Client: My target is a bacterial GNAT family acetyltransferase: MEIRDVTSADIPAAVILWSRVGLTRPWNPPETDLQRALDGPTSTVLGAFDGERGLVGTAMVGHDGHRGWIYYLAVDSGHRSTGLGRQLMAAAETWLRAEGAVKVQLMIRSGNDAVLGFYDHLGYEDSDVQVRSKWLDR

My starting nanobody, numbered sequentially, is: QVQLQESGGGLVQAGGSLRLSCAASAATVSINLMGWYRQAPGKERAAAAAAARDGDTYAADSVKGRFTISRDNAKNTVYLQMNSLKPEDTAVYYCAAYTYGGRAKYYWGQGTQVTVSS

Predicted structure:
């Protein structure tokens, strides 16, 4: 298993993986987000590459001058319960530490309580905040 | 080493159709992903469509509903059916294959020109 930055050539593999695991939505095209994360000076997308199956996991990671953030944590169904999710999170945290970040945050969709134990075990705590959003292109 | 042979490009009027094919000639390796990338004049190369070995596919938003990718794993061949072609589809289309072998390794064809006249 190799964990490295994905490249623009990897976009189809990453989008296929994200669709398989239910991370894509019709109103939020993922390839634009991926390309911007790769192009940006304060962000990247890490990929886990299996010599037999190819791209089997991702983590999008970046920082905004205040906090680190993780998005698009994806693990192929055949690699769940193998520790790959933990490995991807550890790699993202290592990347953020090298970038000078001291705190990392993520969002968990309402109703996805099944993953709370996973993040709790990794030391992620409830931030006791609400996320508010507004579309800027509508 | 994998060599890719593209065919099927050409000149077509807007609204027309073309079918591209790409065969991998060194098929002793397993090919995880095969697909088509295109480079329009003055633009960077971008993915158009791709097919994983297990049948899952990708299509860029700009071609969804118009382009259909299919793959014959026994022949290591990928096909791109391009319908309802538009002048903005004009580009050099490159076949690409990703092989097993640790780090992701992409092999590229020489490219085939698709020109859509208005």
């Amino acid at each position: 298993m190799e964990i490295r930055d994905v490249t623009s050539a990897d976009i189809p593999a990453a989008v296929i993986l994200w669709s398989r695991v239910g991370l894509t939505r019709p109103w939020n095209p993922p390839e634009t987000d991926l390309q911007r994360a790769l192009d940006g000076p304060t962000s990247t997308v890490l990929g886990a590459f299996d010599g037999e199956r190819g791209l089997v996991g991702t983590a999008m990671v970046g920082h905004d001058g205040h906090r680190g953030w993780i998005y698009y944590l994806a693990v192929d169904s055949g690699h769940r319960s193998t520790g790959l999710g933990r490995q991807l999170m550890a790699a993202a945290e290592t990347w953020l530490r090298a970038e000078g970040a001291v705190k990392v945050q993520l969002m968990i969709r309402s109703g996805n309580d099944a993953v709370l134990g996973f993040y709790d075990h990794l030391g992620y705590e409830d931030s006791d905040v609400q996320v508010r959003s507004k579309w800027l292109d509508r | 080493q994998v060599q890719l042979q593209e065919s099927g490009g050409g000149l077509v009027q807007a609204g027309g159709s073309l079918r591209l094919s790409c065969a991998a000639s060194a098929a002793t390796v397993s090919i995880n992903l095969m697909g088509w990338y295109r480079q329009a004049p003055g633009k960077e190369r971008a993915a158009a469509a791709a097919a994983a070995r297990d049948g899952d596919t990708y299509a860029a938003d700009s071609v969804k509903g118009r382009f259909t990718i299919s793959r014959d794993n026994a022949k290591n061949t990928v096909y791109l059916q391009m319908n309802s072609l538009k002048p903005e589809d004009t580009a050099v289309y490159y076949c690409a294959a990703y092989t097993y072998g640790g780090r992701a390794k992409y092999y590229w064809g020489q490219g085939t020109q698709v020109t859509v006249s208005s």

How does it sit?

Consultant: Every structure and binding change here is a computational prediction, not an observation. The binder lies along a target helix, with Y37 and Y106 at target A9, and Y58 against target P12, V15 and I16. Binder D54 and D56 form salt bridges with target R20, while N32 and Y100 reach the target's G51–R53 turn.

Client: What is the expected outcome of N32T?

Consultant: Likely improved binding, so it becomes the running best. This CDR1 residue trades a hydrogen bond to target R53's backbone for packing against that residue, which binder Y100 stops touching. Threonine's methyl group may suit the arginine's hydrocarbon stretch.

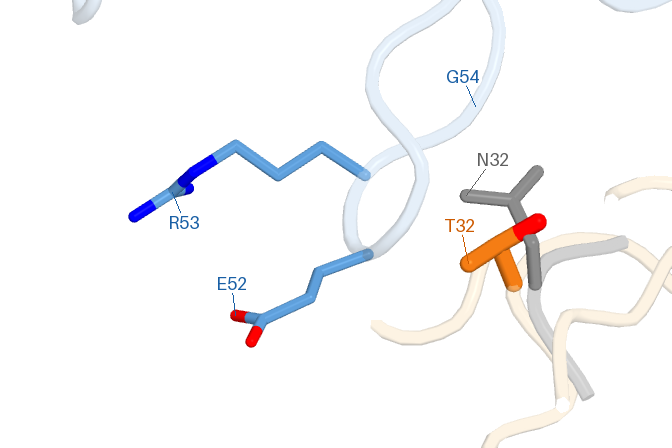
N32T near target E52, R53 and G54, with the old side chain gray, the new one orange and target residues blue. Each close-up shows one of several predicted models, with close polar atoms joined by dashes; the discussion ignores those that don't recur across predictions.

Client: What happens if we go with Y106I?

Consultant: Predicted binding gets much weaker. In CDR3, tyrosine packs against target A9 and D10, hydrogen-bonding to A9's backbone and to D10. Isoleucine keeps only the A9 packing, and new helix contacts from binder L33 and Y98 apparently cannot compensate.

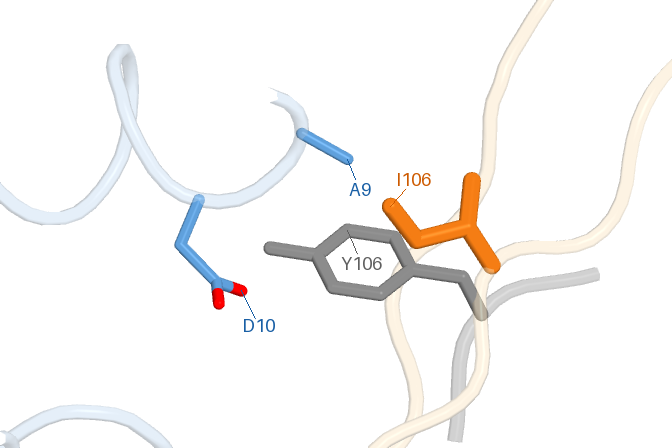
Y106I beside target A9 and D10.

Client: Does Y106F bind more tightly than the running best?

Consultant: No, it is predicted to bind far less tightly. Phenylalanine still rests on target A9 but loses both hydrogen bonds and the D10 packing. Since only the hydroxyl is removed, that group looks essential.

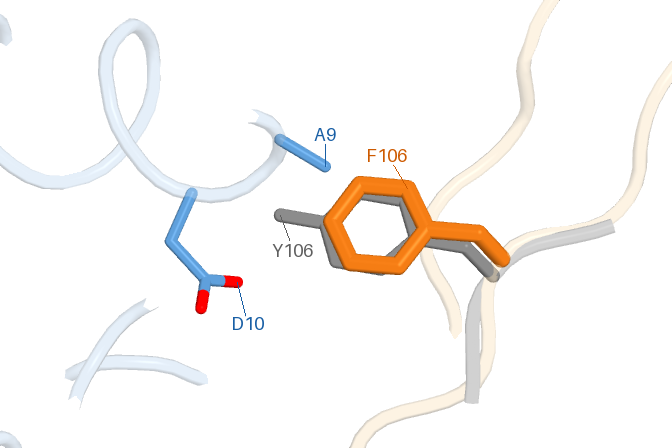
Y106F beside target A9 and D10.

Client: What is the impact of Y106E?

Consultant: Computed binding strength drops sharply. The candidate has no reliable pose, so its contacts are unknown. Glutamate lacks tyrosine's ring and donor hydroxyl, and could repel target D10.

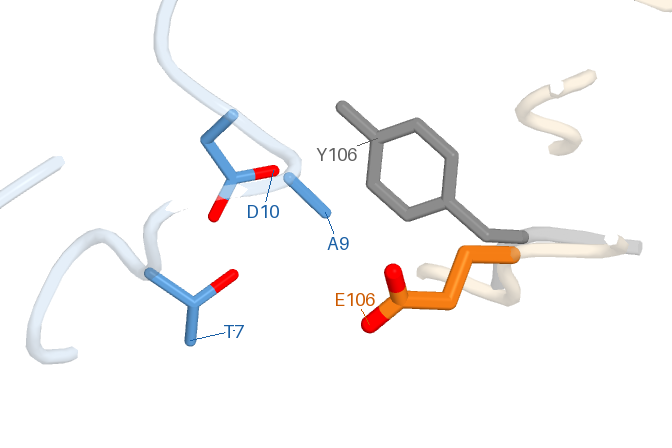
Y106E with target T7, A9 and D10.

Client: I'm planning Y58P/Y98R/Y106L. What happens?

Consultant: Expected binding decreases greatly, and the pose is uncertain. Besides Y106, this removes CDR2's Y58, which covers target P12, V15 and I16 and hydrogen-bonds to E31, and CDR3's Y98, which lies against target F49 and G54. Losing Y106 might suffice, but the swaps cannot be separated.

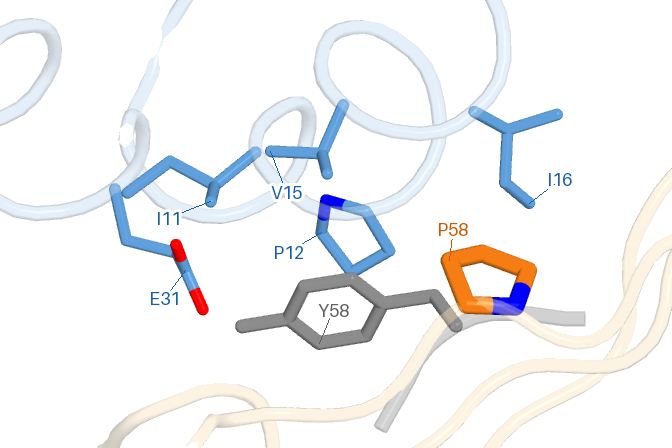
Y58P, with the variant laid onto the earlier design's pose, near target I11, P12, V15, I16 and E31.

Client: What is the outlook for Y106N?

Consultant: Likely much impaired, with no dependable placement on the target. Asparagine can donate hydrogen bonds, but is probably too short to replace tyrosine at target A9 and D10. Ring and hydroxyl seem to be needed together.

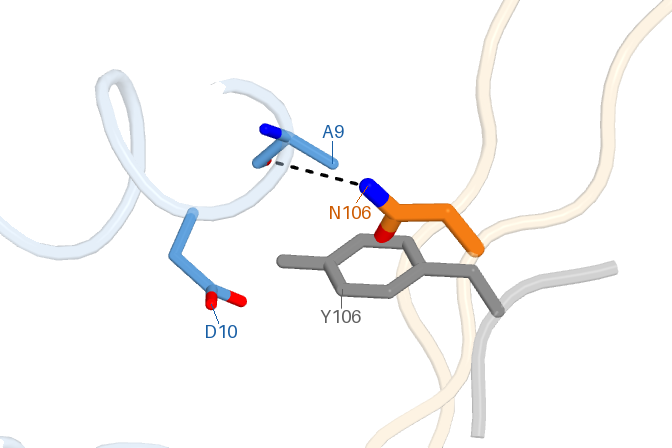
Y106N beside target A9 and D10.

Client: What if we go with D54L?

Consultant: Predicted binding is roughly unchanged, so the running best stays. This CDR2 residue gives up its salt bridge to target R20, and leucine only grazes target R20 and R53. Binder D56 keeps its own bridge and gains packing on target I16, which may cover the loss.

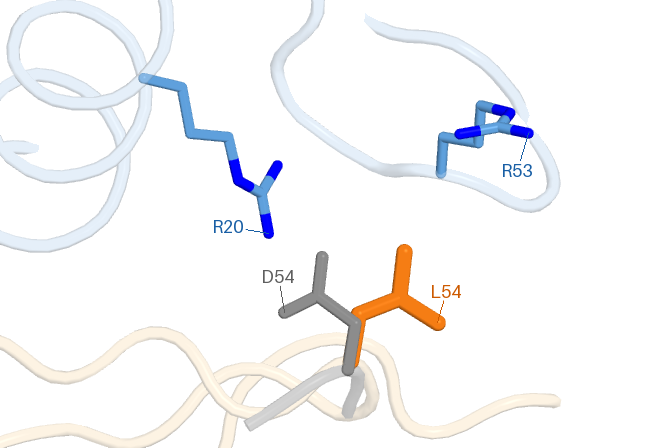
D54L near target R20 and R53.

Client: Does Y100H bind more tightly?

Consultant: No, far less tightly in the prediction. Histidine in CDR3 touches target G51 and E52 just as tyrosine does. Binder G101 gains a backbone hydrogen bond to target G51, and binder D56 shifts its packing from target R20 to I16. These contacts don't explain so large a drop.

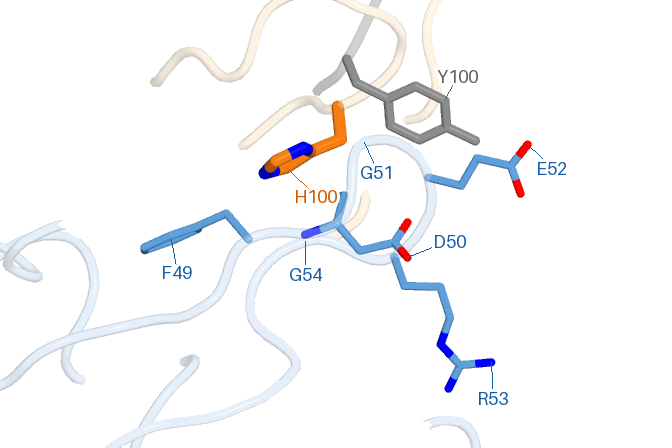
Y100H beside the target stretch from F49 to G54.

Client: How does D56E affect binding strength?

Consultant: The modelled strength decreases. Aspartate in CDR2 packs against target R20 and forms a salt bridge with it; glutamate packs against I16 and R20 without the bridge. The extra carbon probably puts the charge out of position.

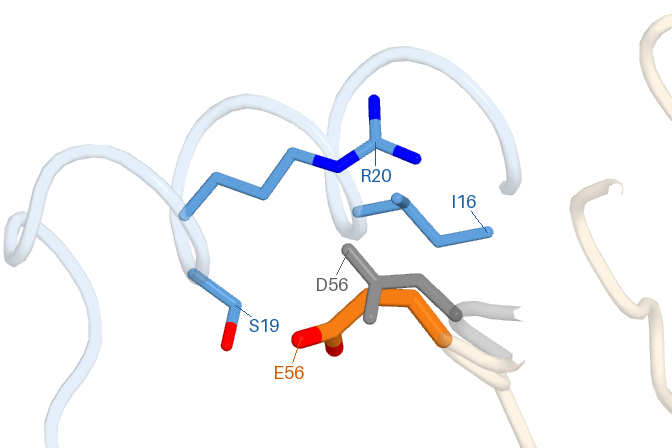
D56E near target I16, S19 and R20.

Client: Suppose I introduce T57R?

Consultant: Expected binding decreases. Either side chain at this CDR2 position only brushes target I16, and binder D56 gains packing there, so the contacts offer no clear cause. Added positive charge in a loop facing target R20 might be unfavorable.

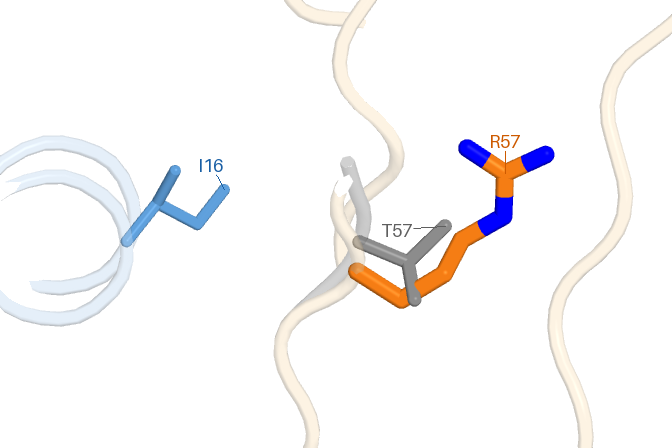
T57R near target I16.

Client: What should I expect from A52Y?

Consultant: Likely improved binding, and it joins N32T in the running best. Alanine in CDR2 hardly reaches target I16 and R20, whereas tyrosine packs against target I16 and R53. Binder D54 gains a salt bridge to target R53 and D56 gains I16 packing, though Y98 leaves target F49. The ring plausibly fills vacant space between helix and turn.

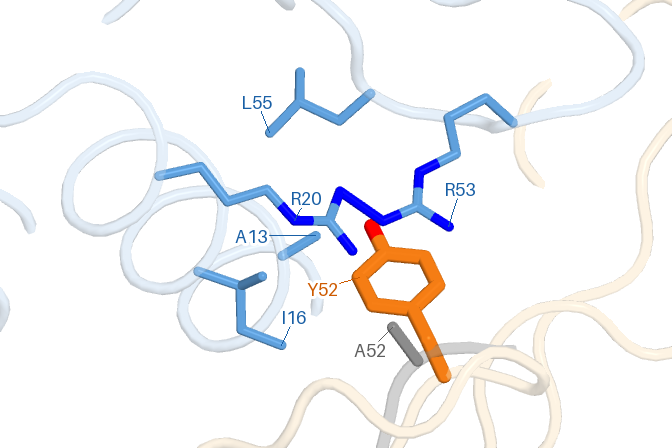
A52Y among target A13, I16, R20, R53 and L55.

Client: What happens with S30R?

Consultant: Predicted binding gets weaker. Neither serine nor arginine at this CDR1 position contacts the target consistently. Binder Y100 moves its packing from target E52 to D50, so any effect may be indirect.

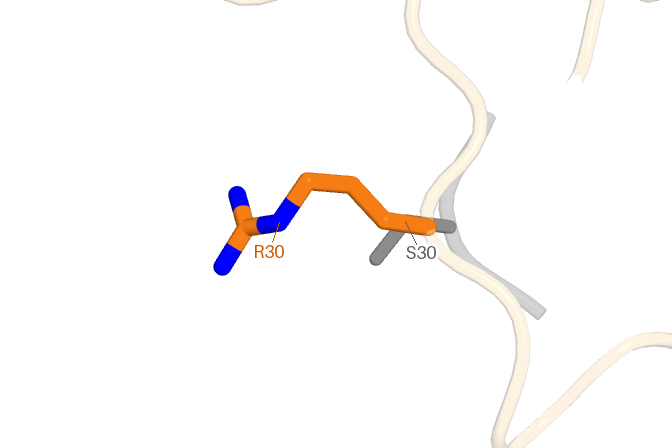
S30R, with no target residue close enough to draw.

Client: Does Y52L bind more tightly than the running best?

Consultant: No, it is computed to bind far less tightly. Leucine keeps target I16 but misses target R53, and binder D54 loses its bridge to that arginine, although L33 gains target A13. Hydrophobic bulk alone seems insufficient; tyrosine's reach and flat shape may matter.

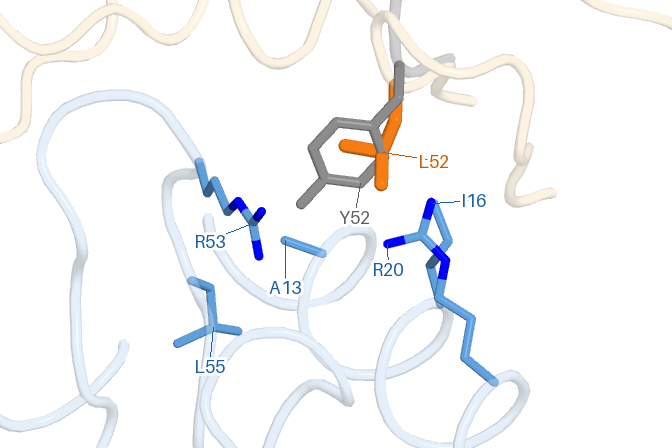
Y52L among target A13, I16, R20, R53 and L55.

Client: What is the impact of Y52W/Y58I/Y100E?

Consultant: Predicted strength falls steeply, and the pose shifts. Tryptophan adds target R20 to the I16 and R53 contacts, but isoleucine abandons target P12, V15, I16 and E31 for R20, and glutamate keeps only target G51. Binder Y37 loses target A9 and binder A47 loses P12. Despite new hydrogen bonds elsewhere, the hold on the helix seems disrupted, though no single swap can be blamed.

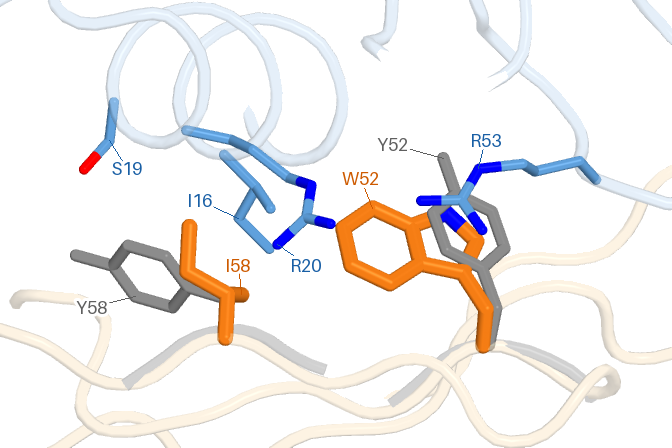
Y58I and Y52W, with the old binder laid onto the new pose, near target I16, S19, R20 and R53.

Client: I'm planning T32N/Y100L/G102S. What happens?

Consultant: Expected binding increases greatly, making this the running best. Restored N32 hydrogen-bonds to target R53's backbone, replacing threonine's R53 packing and bond to target E52's backbone. Leucine packs against target E52 and R53 rather than G51 and E52, while S102 in CDR3, like glycine, makes no lasting contact. Binder G101 gains a backbone bond to target G51, Y52 moves from target R53 to R20, and binder D54 loses its R53 bridge.

Leucine may fit the turn better, but no swap is isolated. The G101 bond also appears with Y100H, so it is unlikely to be the whole explanation.

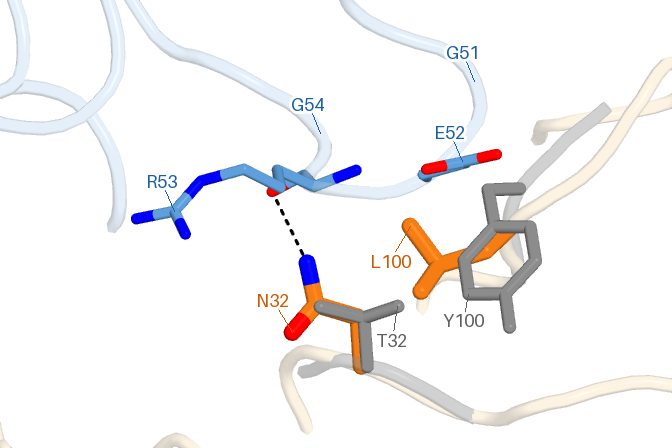
Y100L and T32N beside target G51, E52, R53 and G54.

Client: What is the expected outcome of T28N/Y52A/T99I?

Consultant: Likely impaired binding. Alanine gives up tyrosine's packing on target I16 and R20, barely reaching R20, and binder W108 loses target A9. Binder positions 28 in CDR1 and 99 in CDR3 make no steady contact before or after. Losing the ring is the plausible cause, consistent with A52Y, but the other swaps could contribute.

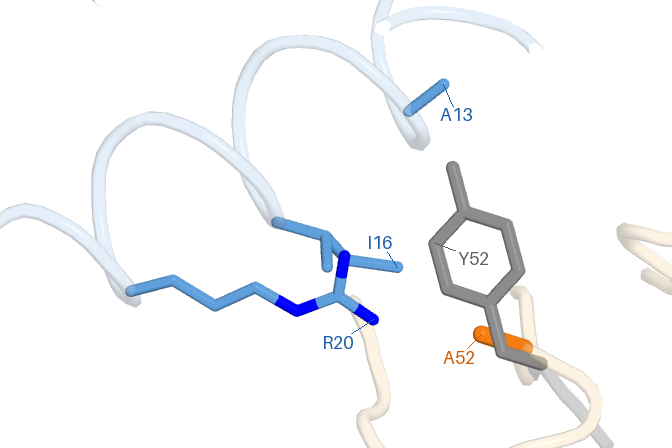
Y52A near target A13, I16 and R20.

Client: Which design is best overall?

Consultant: The one carrying A52Y/Y100L/G102S, with position 32 back to asparagine. It has a confidently modelled interface and is predicted to bind far better than the start.

Its sequence is: QVQLQESGGGLVQAGGSLRLSCAASAATVSINLMGWYRQAPGKERAAAAAAYRDGDTYAADSVKGRFTISRDNAKNTVYLQMNSLKPEDTAVYYCAAYTLGSRAKYYWGQGTQVTVSS

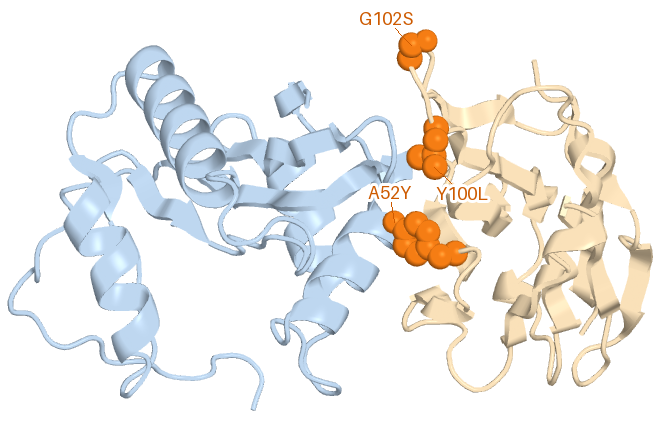
The whole final complex, with the target pale blue, the binder pale orange and side chains that differ from the start as orange spheres.

Client: So what does this target want from a binder?

Consultant: The predictions favor tyrosine at binder 106, offering both ring and hydroxyl to target A9 and D10, and tyrosine at 52, against target I16 and a neighboring arginine. Binder Y37, A47, A50 and Y58 cover target P12 and its surroundings, though none is varied alone. At target R20, they favor a short acidic side chain at binder 56, while 54 tolerates leucine. At the target's G51–R53 turn, they favor L100 together with N32 and S102, although threonine does better at 32 in the starting background.

They argue against replacing Y106, using leucine or alanine at 52, lengthening D56, putting histidine at 100, or adding arginine at 30 or 57, where it gains no contact of its own.